Designing a minibinder against a DUF1795 protein

A tryptophan stands out among the leucines, threonines, serines and aspartates of a site built from strands and helices. It belongs to the target, a DUF1795 domain-containing protein from Micrococcales, shown here as what may be a single domain. Every structure and binding effect below is computed, and none is measured.

Target sequence: MTDARTDSRRVPTTRLTTVSAHGGSVSFDVPADWETIVLSEDAGVVAALEPDRGGLFRTNFVLTAGPVDGPLGDWQRQFVHHDEEVADHLLLDHEELGVGGHAGSRRLTTHWTPARESVTTESWSTVVCSTGVTLTANVGTLRLTELSPLIDAVASSLVVREAGCVQDDVPGHSPA

Starting binder, 63 residues: MVIVLVDEGVSRRSIDRVVDWLKEIGVDESEIRVIPADEEDPSPAMRWRLTSDGRLKFVRRRR

Backbone model:
């Protein structure tokens, strides 16, 4: 673990930049110096990754947006795995709450990388007009205290517009 | 150091599971403190709150 006294993590002096997905109807903010990757244009998956850390686990945010024929629970089933039996973590903080002004949910889980690093995953999900949206933060568990302010800032920046069911007049301008 | 805040009514089994998990992820046993959730501790330590229904909540100290 990097020293808790390293000042670079204390102040969110990091400039944030907006990452957009799903035709601009979904966006979130990440540090400007993080690597943004479109993992699947067809599947609506965009990721932002912490700069390389000499081979150590890189904190990342993954946005997934795609069609769902059903309620929030149906969307979430795509991301839930039997890994919850590693509930030696006593699993899962899970709550219903507003996500971008829409009914949604939050999940907190942990798992292990192949390199045996513990990773905590926090996700926020909602379904708007038959479009499912999940923002996922993946962070090394031992860095969670250091990075939770950033995670909070990114999660709070999530915007989900109702572009998927009613043609709102949002003429290509990226939502904030 | 990691602090496990324990709500009233939490079973010893649940506490032991959390402590074991922390040891598994690399926290030395001497760096794990288990205290009642209403006890104050000002240290800048990672905090997890264990509720009686078995949830393990990460405590964000600035909220």
């Amino acid at each position: 673990m990097t020293d808790a006294r390293t000042d670079s993590r204390r102040v969110p002096t990091t400039r944030l930049t907006t990452v957009s997905a799903h035709g601009g109807s979904v966006s979130f903010d990440v540090p400007a110096d993080w690597e943004t990757i479109v993992l699947s244009e067809d599947a609506g998956v965009v990721a932002a990754l912490e700069p390389d850390r000499g081979g150590l686990f890189r904190t990342n945010f993954v946005l997934t947006a795609g069609p769902v024929d059903g309620p929030l629970g149906d969307w979430q089933r795509q991301f839930v795995h039997h890994d919850e039996e590693v509930a030696d973590h006593l699993l899962l903080d899970h709550e219903e709450l507003g996500v971008g002004g829409h009914a949604g949910s939050r999940r907190l889980t942990t798992h292990w990388t192949p390199a045996r690093e513990s990773v905590t995953t926090e996700s926020w999900s909602t379904v708007v007009c038959s479009t499912g949206v999940t923002l996922t933060a993946n962070v090394g568990t031992l860095r969670l205290t250091e990075l939770s302010p950033l995670i909070d800032a990114v999660a709070s920046s999530l915007v989900v517009r109702e572009a998927g069911c009613v043609q709102d007049d949002v003429p290509g301008h990226s939502p904030a | 150091m990691v602090i496990v805040l324990v709500d009233e009514g939490v079973s010893r089994r649940s506490i032991d599971r959390v402590v074991d998990w922390l040891k598994e992820i690399g926290v030395d046993e001497s760096e794990i403190r288990v205290i009642p959730a209403d006890e104050e501790d000002p240290s800048p330590a990672m905090r997890w709150r264990l509720t009686s229904d078995g949830r393990l909540k990460f405590v964000r100290r600035r909220r």

Each round makes substitutions in the parent sequence, the best binder so far, and is judged against it.

Round 1. In the binder's fourth strand, R55 hydrogen-bonds to the backbone of target H94, L56 grazes target D93 and L108, and F58 rests on target L144, T145 and S148. R17, in the helix, has no steady contact. Is binding diminished in the R17D+R55Q+L56M+F58H variant? Result: Yes, it is predicted to be greatly diminished, and no reliable pose emerges. A polar histidine may suit target L144 less than phenylalanine does, but any of the substitutions could contribute.

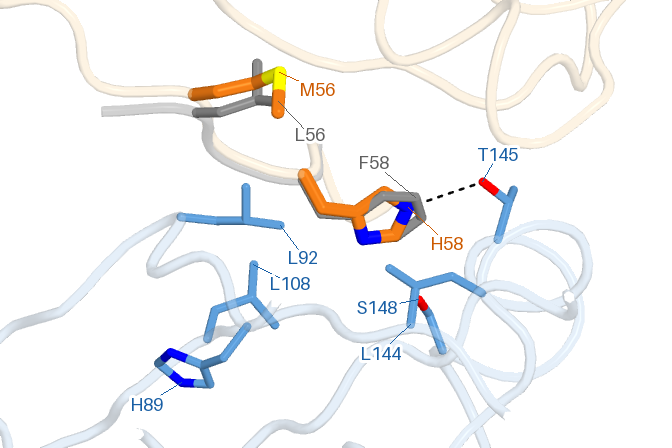
F58H and L56M near target L92, L108, L144 and T145, with old side chains in gray, new ones in orange and target residues in blue. Here and below, any dashes link polar atoms that lie close in one sampled model; the discussion ignores those that don't recur across predictions.

Round 2. On the binder's helix, E24 lies against target W112, and I25 against target W112, S118, T141 and L142. What does E24D+I25L do to complex formation? Result: It is predicted to be disfavoured. D24 still touches target W112, while L25 keeps the isoleucine's partners except L142. Binder K57 is no longer near the like charge of target R106, without any net gain. A poorer fit of the helix is one possible cause.

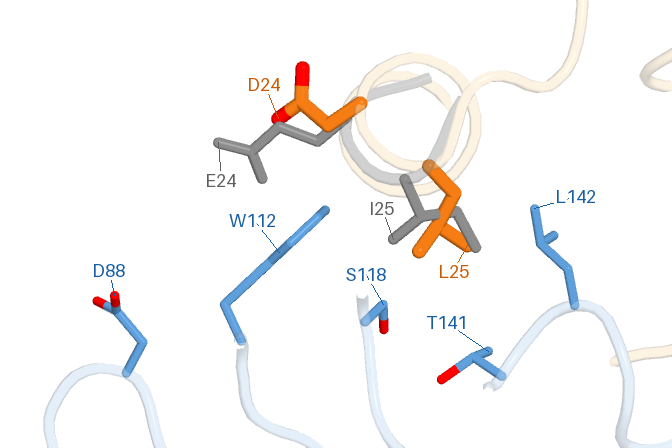
I25L and E24D beside target W112, S118, T141 and L142.

Round 3. W48, in the binder's third strand, covers target L108 and L144. K57, in the fourth, forms a salt bridge with target D93 and lies near target R106. Is there any binding benefit from W48F+K57I? Result: None; it is predicted to be a severe liability, with no dependable placement of the binder. Phenylalanine offers the leucines less surface and isoleucine cannot form a salt bridge, so either loss could matter.

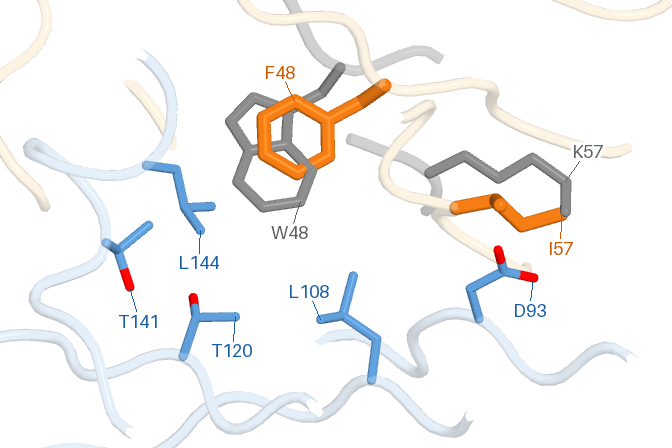
W48F and K57I with target D93, L108 and L144.

Round 4. Binder E24 touches target W112, and R60, in the binder's tail, forms salt bridges with target E122 and D152. Does E24D+R60M weaken the interaction? Result: Yes, sharply, in the prediction, and the pose becomes uncertain. E24D was compatible with a defined complex in round 2, so suspicion falls on R60M, which leaves the target's acidic pair without that positive partner.

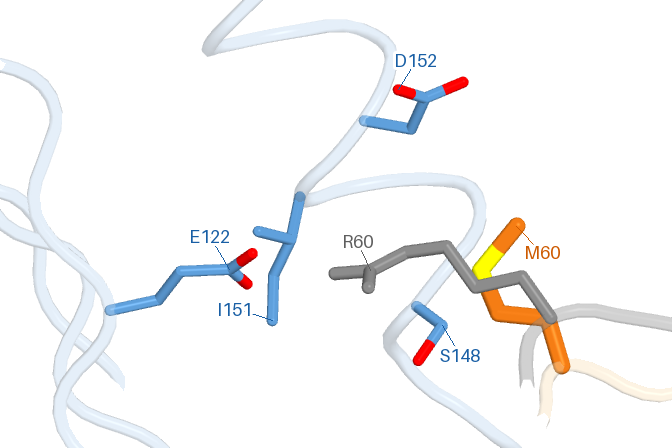
R60M near target E122, S148 and D152.

Round 5. Binder S14, in the helix, and D28, in a loop, have no steady target contact. W48 covers target L108 and L144, and K57 pairs with target D93. Is binding diminished in the S14E+D28P+W48F+K57I variant? Result: Yes, predicted binding falls steeply, again without a trustworthy pose. The added substitutions do not rescue the pair from round 3, which remains the likely cause.

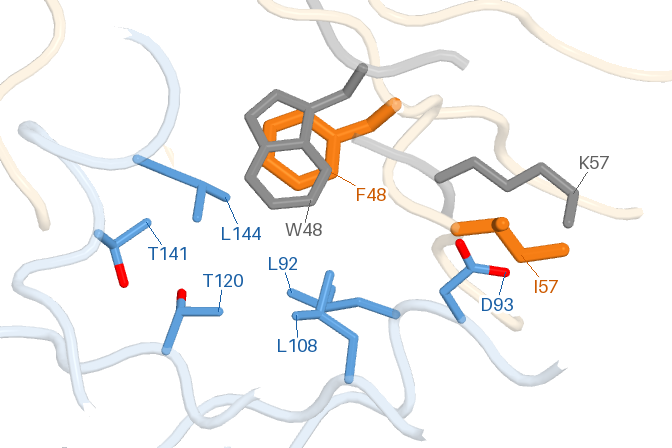
W48F and K57I among target L92, D93, L108 and L144.

Round 6. Both positions lie in the binder's helix: S14 makes no lasting contact, while I25 meets target W112, S118, T141 and L142. How does S14L+I25V affect complex formation? Result: It is predicted to be favoured, and this variant becomes the parent sequence. V25 gives up target W112 but keeps the other partners, and L14 stays off the interface. The smaller valine may seat the helix more comfortably, or leucine, a good helix former, may stabilise it.

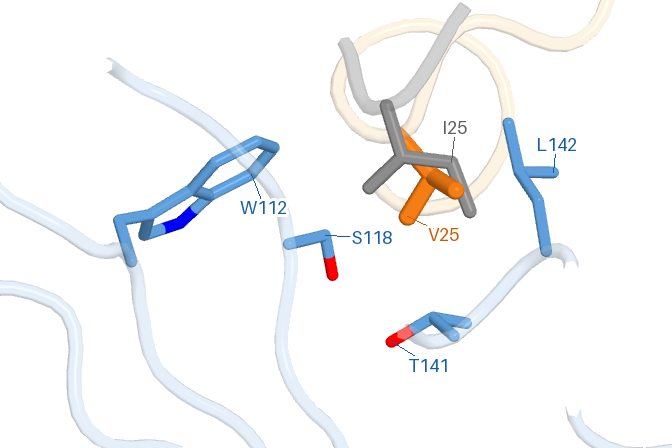
I25V beside target W112, S118, T141 and L142.

Round 7. Binder K57 pairs with target D93, and its neighbour F58 rests on target L144 and T145. Does K57V+F58I bring any binding benefit? Result: None; a heavy penalty is predicted, and the binder finds no convincing position. Branched aliphatic residues generally suit strands, but these supply neither the charge nor the broad ring, which probably matter more here.

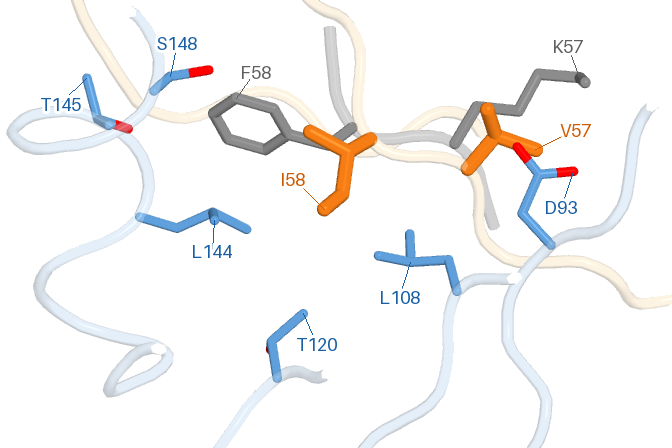
F58I and K57V near target D93, L144, T145 and S148.

Round 8. Binder V25 sits against target S118, T141 and L142, and K57 forms its salt bridge with target D93. Does V25L+K57R weaken the interaction? Result: Yes, the modelled interaction weakens. L25 additionally reaches target W112, and R57 keeps the salt bridge while leaning on D93. Hydrogen bonds appear between the backbones of binder L56 and target L91, and between binder R60 and target S148, but binder F58 leaves target T145. The added contacts do not explain the decline; extra bulk at 25 may disturb the fit.

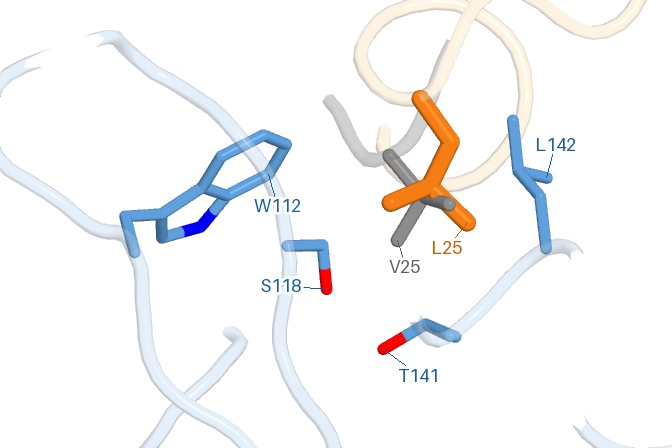
V25L with target W112, S118, T141 and L142.

Round 9. L5, in the binder's first strand, has no steady target contact, and R55, in the fourth, hydrogen-bonds to the backbone of target H94. Is binding diminished in the L5H+R55T variant? Result: No; it is predicted to be enhanced, and both substitutions enter the parent sequence. T55 trades the hydrogen bond for packing against target D93, while H5 stays clear of the target. Threonine's preference for strands may steady this edge of the binder, though H5 could also help indirectly.

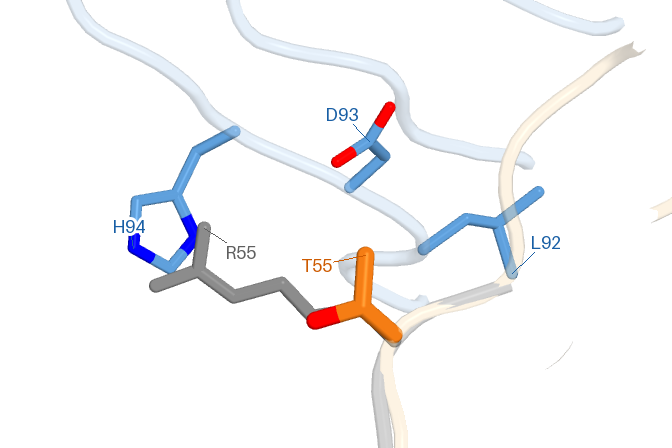
R55T beside target L92, D93 and H94.

Round 10. Binder V25 contacts target S118, T141 and L142, whereas K23 in the helix and S43 and R61 in loops have no steady partners. What does K23R+V25I+S43R+R61E do to complex formation? Result: It is predicted to be disfavoured. I25 regains target W112, binder W21 loses its contact with target L92, and the other new residues stay off the interface. This fits the idea that a larger residue at 25 nudges the helix, although the altered charges may contribute.

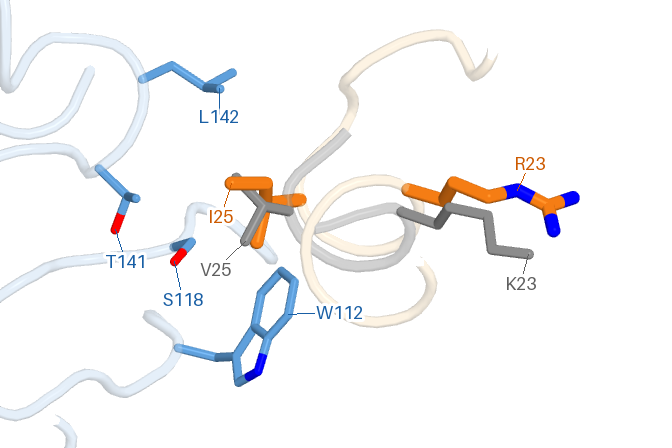
V25I and K23R near target W112, S118, T141 and L142.

Round 11. Binder F58 lies on target L144, T145 and S148, while R61, in the tail, has no lasting contact. Is there any binding benefit from F58E+R61E? Result: None; it is a major predicted liability, leaving no credible pose. R61E did not abolish the pose in round 10, so the likelier problem is a carboxylate facing target L144 where a nonpolar ring sat.

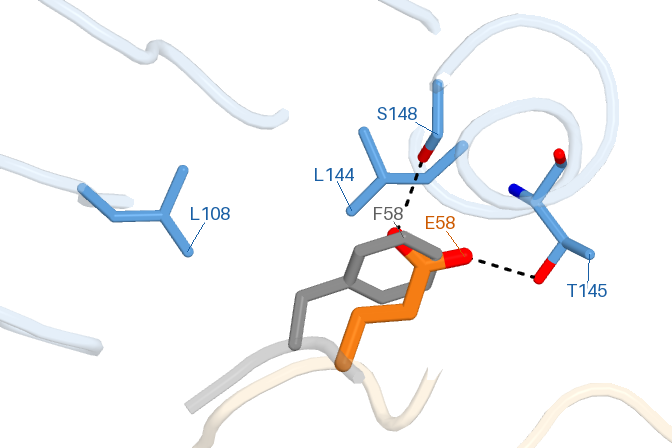
F58E facing target L108, L144, T145 and S148.

Round 12. Binder E24 touches target W112, loop residue A45 brushes target T145, M46 in the third strand meets target L142, and K57 pairs with target D93. Does E24G+A45V+M46W+K57R weaken the interaction? Result: Yes, it is predicted to weaken drastically, with no reliable complex. R57 kept the salt bridge in round 8, which points toward the others: glycine may loosen the helix, and tryptophan may crowd target L142.

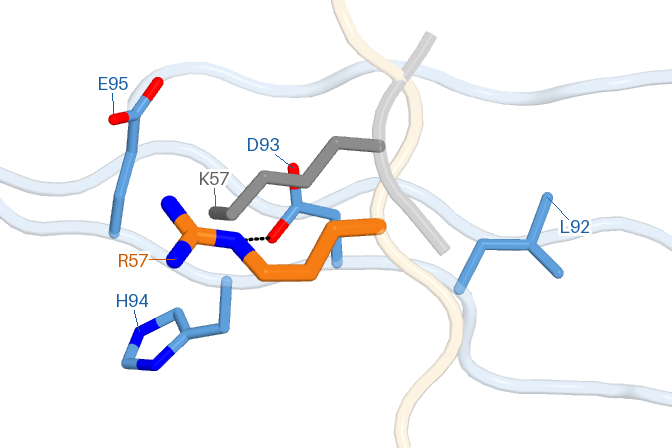
K57R alongside target L92, D93, H94 and E95.

Round 13. Binder V18 in the helix, T51 in the third strand, and D28 and S52 in loops all lack steady target contacts. Is binding diminished in the V18T+D28P+T51V+S52P variant? Result: No; predicted binding is enhanced, and this becomes the parent sequence. None of the new residues engages the target, so contacts do not explain the gain. The prolines may stiffen the loops, and valine may reinforce the strand.

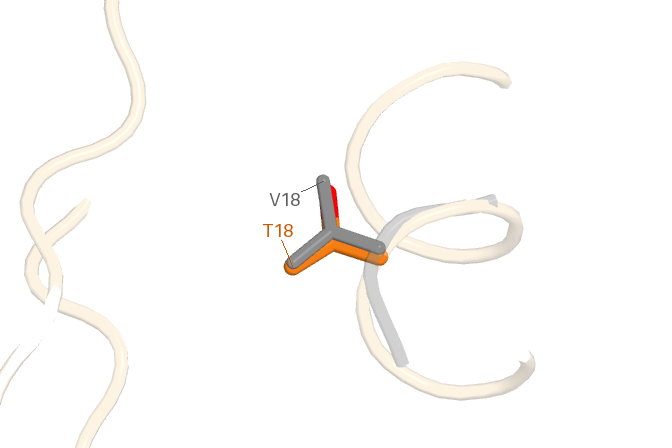
V18T, with no target residue close enough to be drawn.

Round 14. Binder L56 now packs against target L92, and their backbones share a hydrogen bond. E24 touches target W112, loop residue V27 skims target L142, and R60 pairs with target D152. How does E24K+V27T+L56Y+R60H affect complex formation? Result: It is predicted to be strongly disfavoured, and the pose cannot be trusted. Mostly neutral histidine is a poor partner for aspartate, and tyrosine may fit badly against target L92, but the causes cannot be separated.

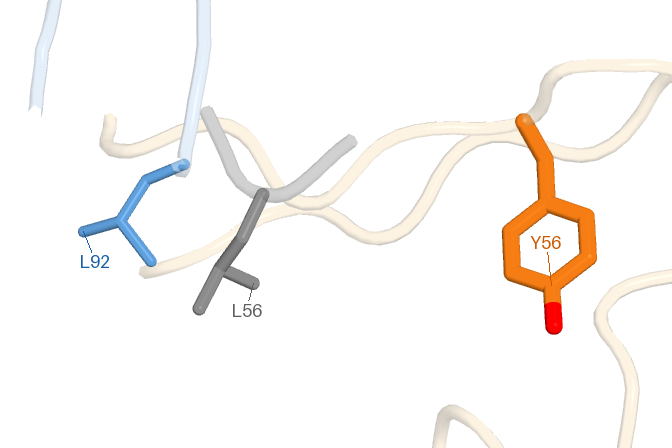
L56Y beside target L92, with the variant laid onto the earlier design's pose.

Round 15. Binder A45 only brushes target T145, while L56 meets target L92 through both side chain and backbone. Does A45G+L56R bring any binding benefit? Result: None; the predicted cost is large. G45 still brushes target T145, and R56 keeps the backbone hydrogen bond but loses the packing on target L92. Binder F58 also slips off target T145. The backbone bond alone seems insufficient without the leucine-to-leucine fit, though glycine's flexibility may add to the loss.

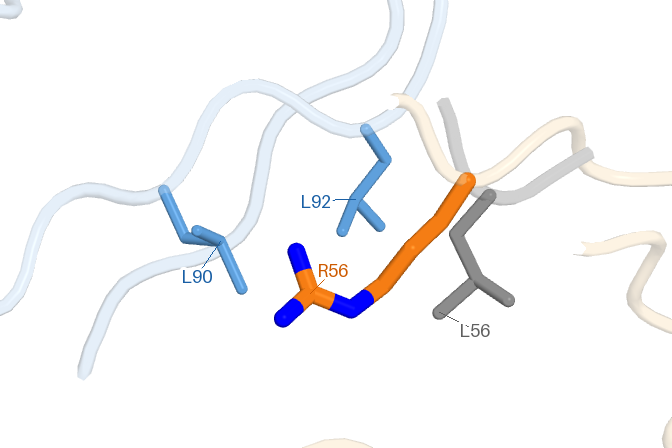
L56R near target L90 and L92.

Round 16. Binder V25 meets target S118, T141 and L142. Along the fourth strand, L56 engages target L92, K57 target D93, and F58 target L144, T145 and S148. Does V25I+L56E+K57I+F58S weaken the interaction? Result: Yes, severely, by prediction, and no pose is well supported. I25 has allowed a defined complex before, so the likely cause is stripping the strand of its nonpolar anchors and salt bridge together.

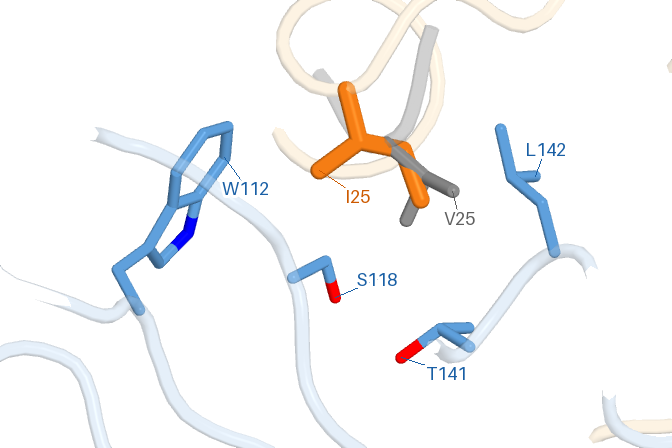
V25I among target W112, S118, T141 and L142.

Round 17. Binder M46 rests on target L142, and L56 on target L92. Is binding diminished in the M46L+L56I variant? Result: Yes, it is predicted to be greatly diminished, with no dependable pose. Both substitutions preserve hydrophobicity, so shape probably matters: leucine lacks methionine's flexible reach, and isoleucine branches closer to the backbone than leucine does.

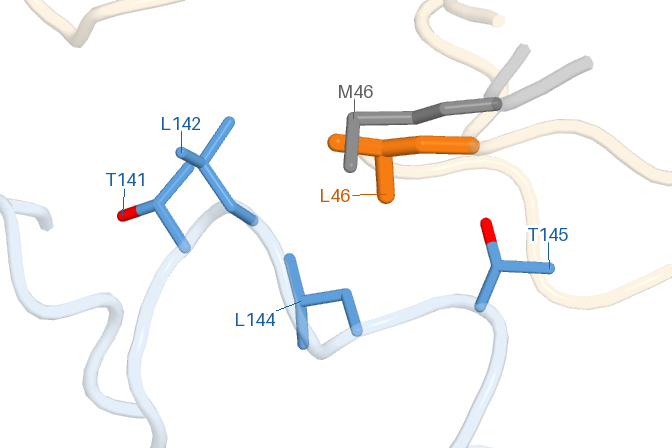
M46L near target T141, L142, L144 and T145.

Round 18. Binder F58 covers target L144, T145 and S148, and R60 forms a salt bridge with target D152. What does F58M+R60H do to complex formation? Result: It is predicted to be strongly disfavoured, and the binder shifts. M58 retains only target L144, H60 has no steady contact, and binder R61 takes over the bridge to target D152. That replacement apparently cannot make up for the lost ring and the original pairing.

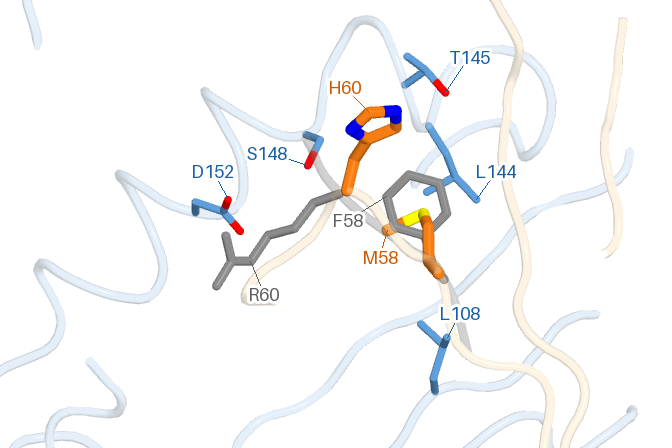
F58M and R60H near target L144, T145, S148 and D152.

The best design is the parent sequence from round 13, carrying L5H+S14L+V18T+I25V+D28P+T51V+S52P+R55T. Its interface is modelled with confidence, and it is predicted to bind far better than the starting binder.

Final binder: MVIVHVDEGVSRRLIDRTVDWLKEVGVPESEIRVIPADEEDPSPAMRWRLVPDGTLKFVRRRR

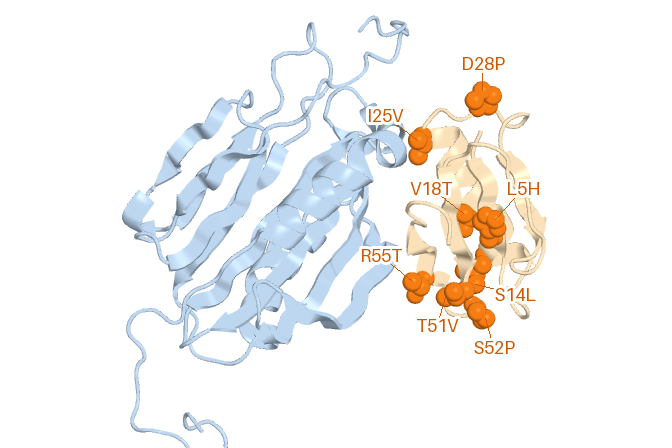
The whole final complex, with the target in pale blue, the binder in pale orange and side chains that differ from the start as orange spheres.

The predictions favor a binder that covers the target's leucines with closely fitting nonpolar side chains, though no substitution was tried alone. Binder W48 spans target L92, L108 and L144, and W21, never varied, spans target L92, T110 and T141. Position 58 appears to need an aromatic ring over target L144, T145 and S148, position 46 a flexible methionine on target L142, and position 56 a leucine on target L92, backed by a backbone hydrogen bond.

Around this core, the predictions favor a small valine at binder position 25 against target S118, T141 and L142, glutamate at 24 on target W112, and threonine at 55 on target D93. The target's aspartates call for positive partners: binder K57 for D93 and binder R60 for D152. The changes to avoid are neutralising those charges, shrinking the aromatic anchors, putting charge at 56 or 58, and enlarging 25 to reach target W112. Changes away from the interface, such as loop prolines, may offer more room for predicted gains.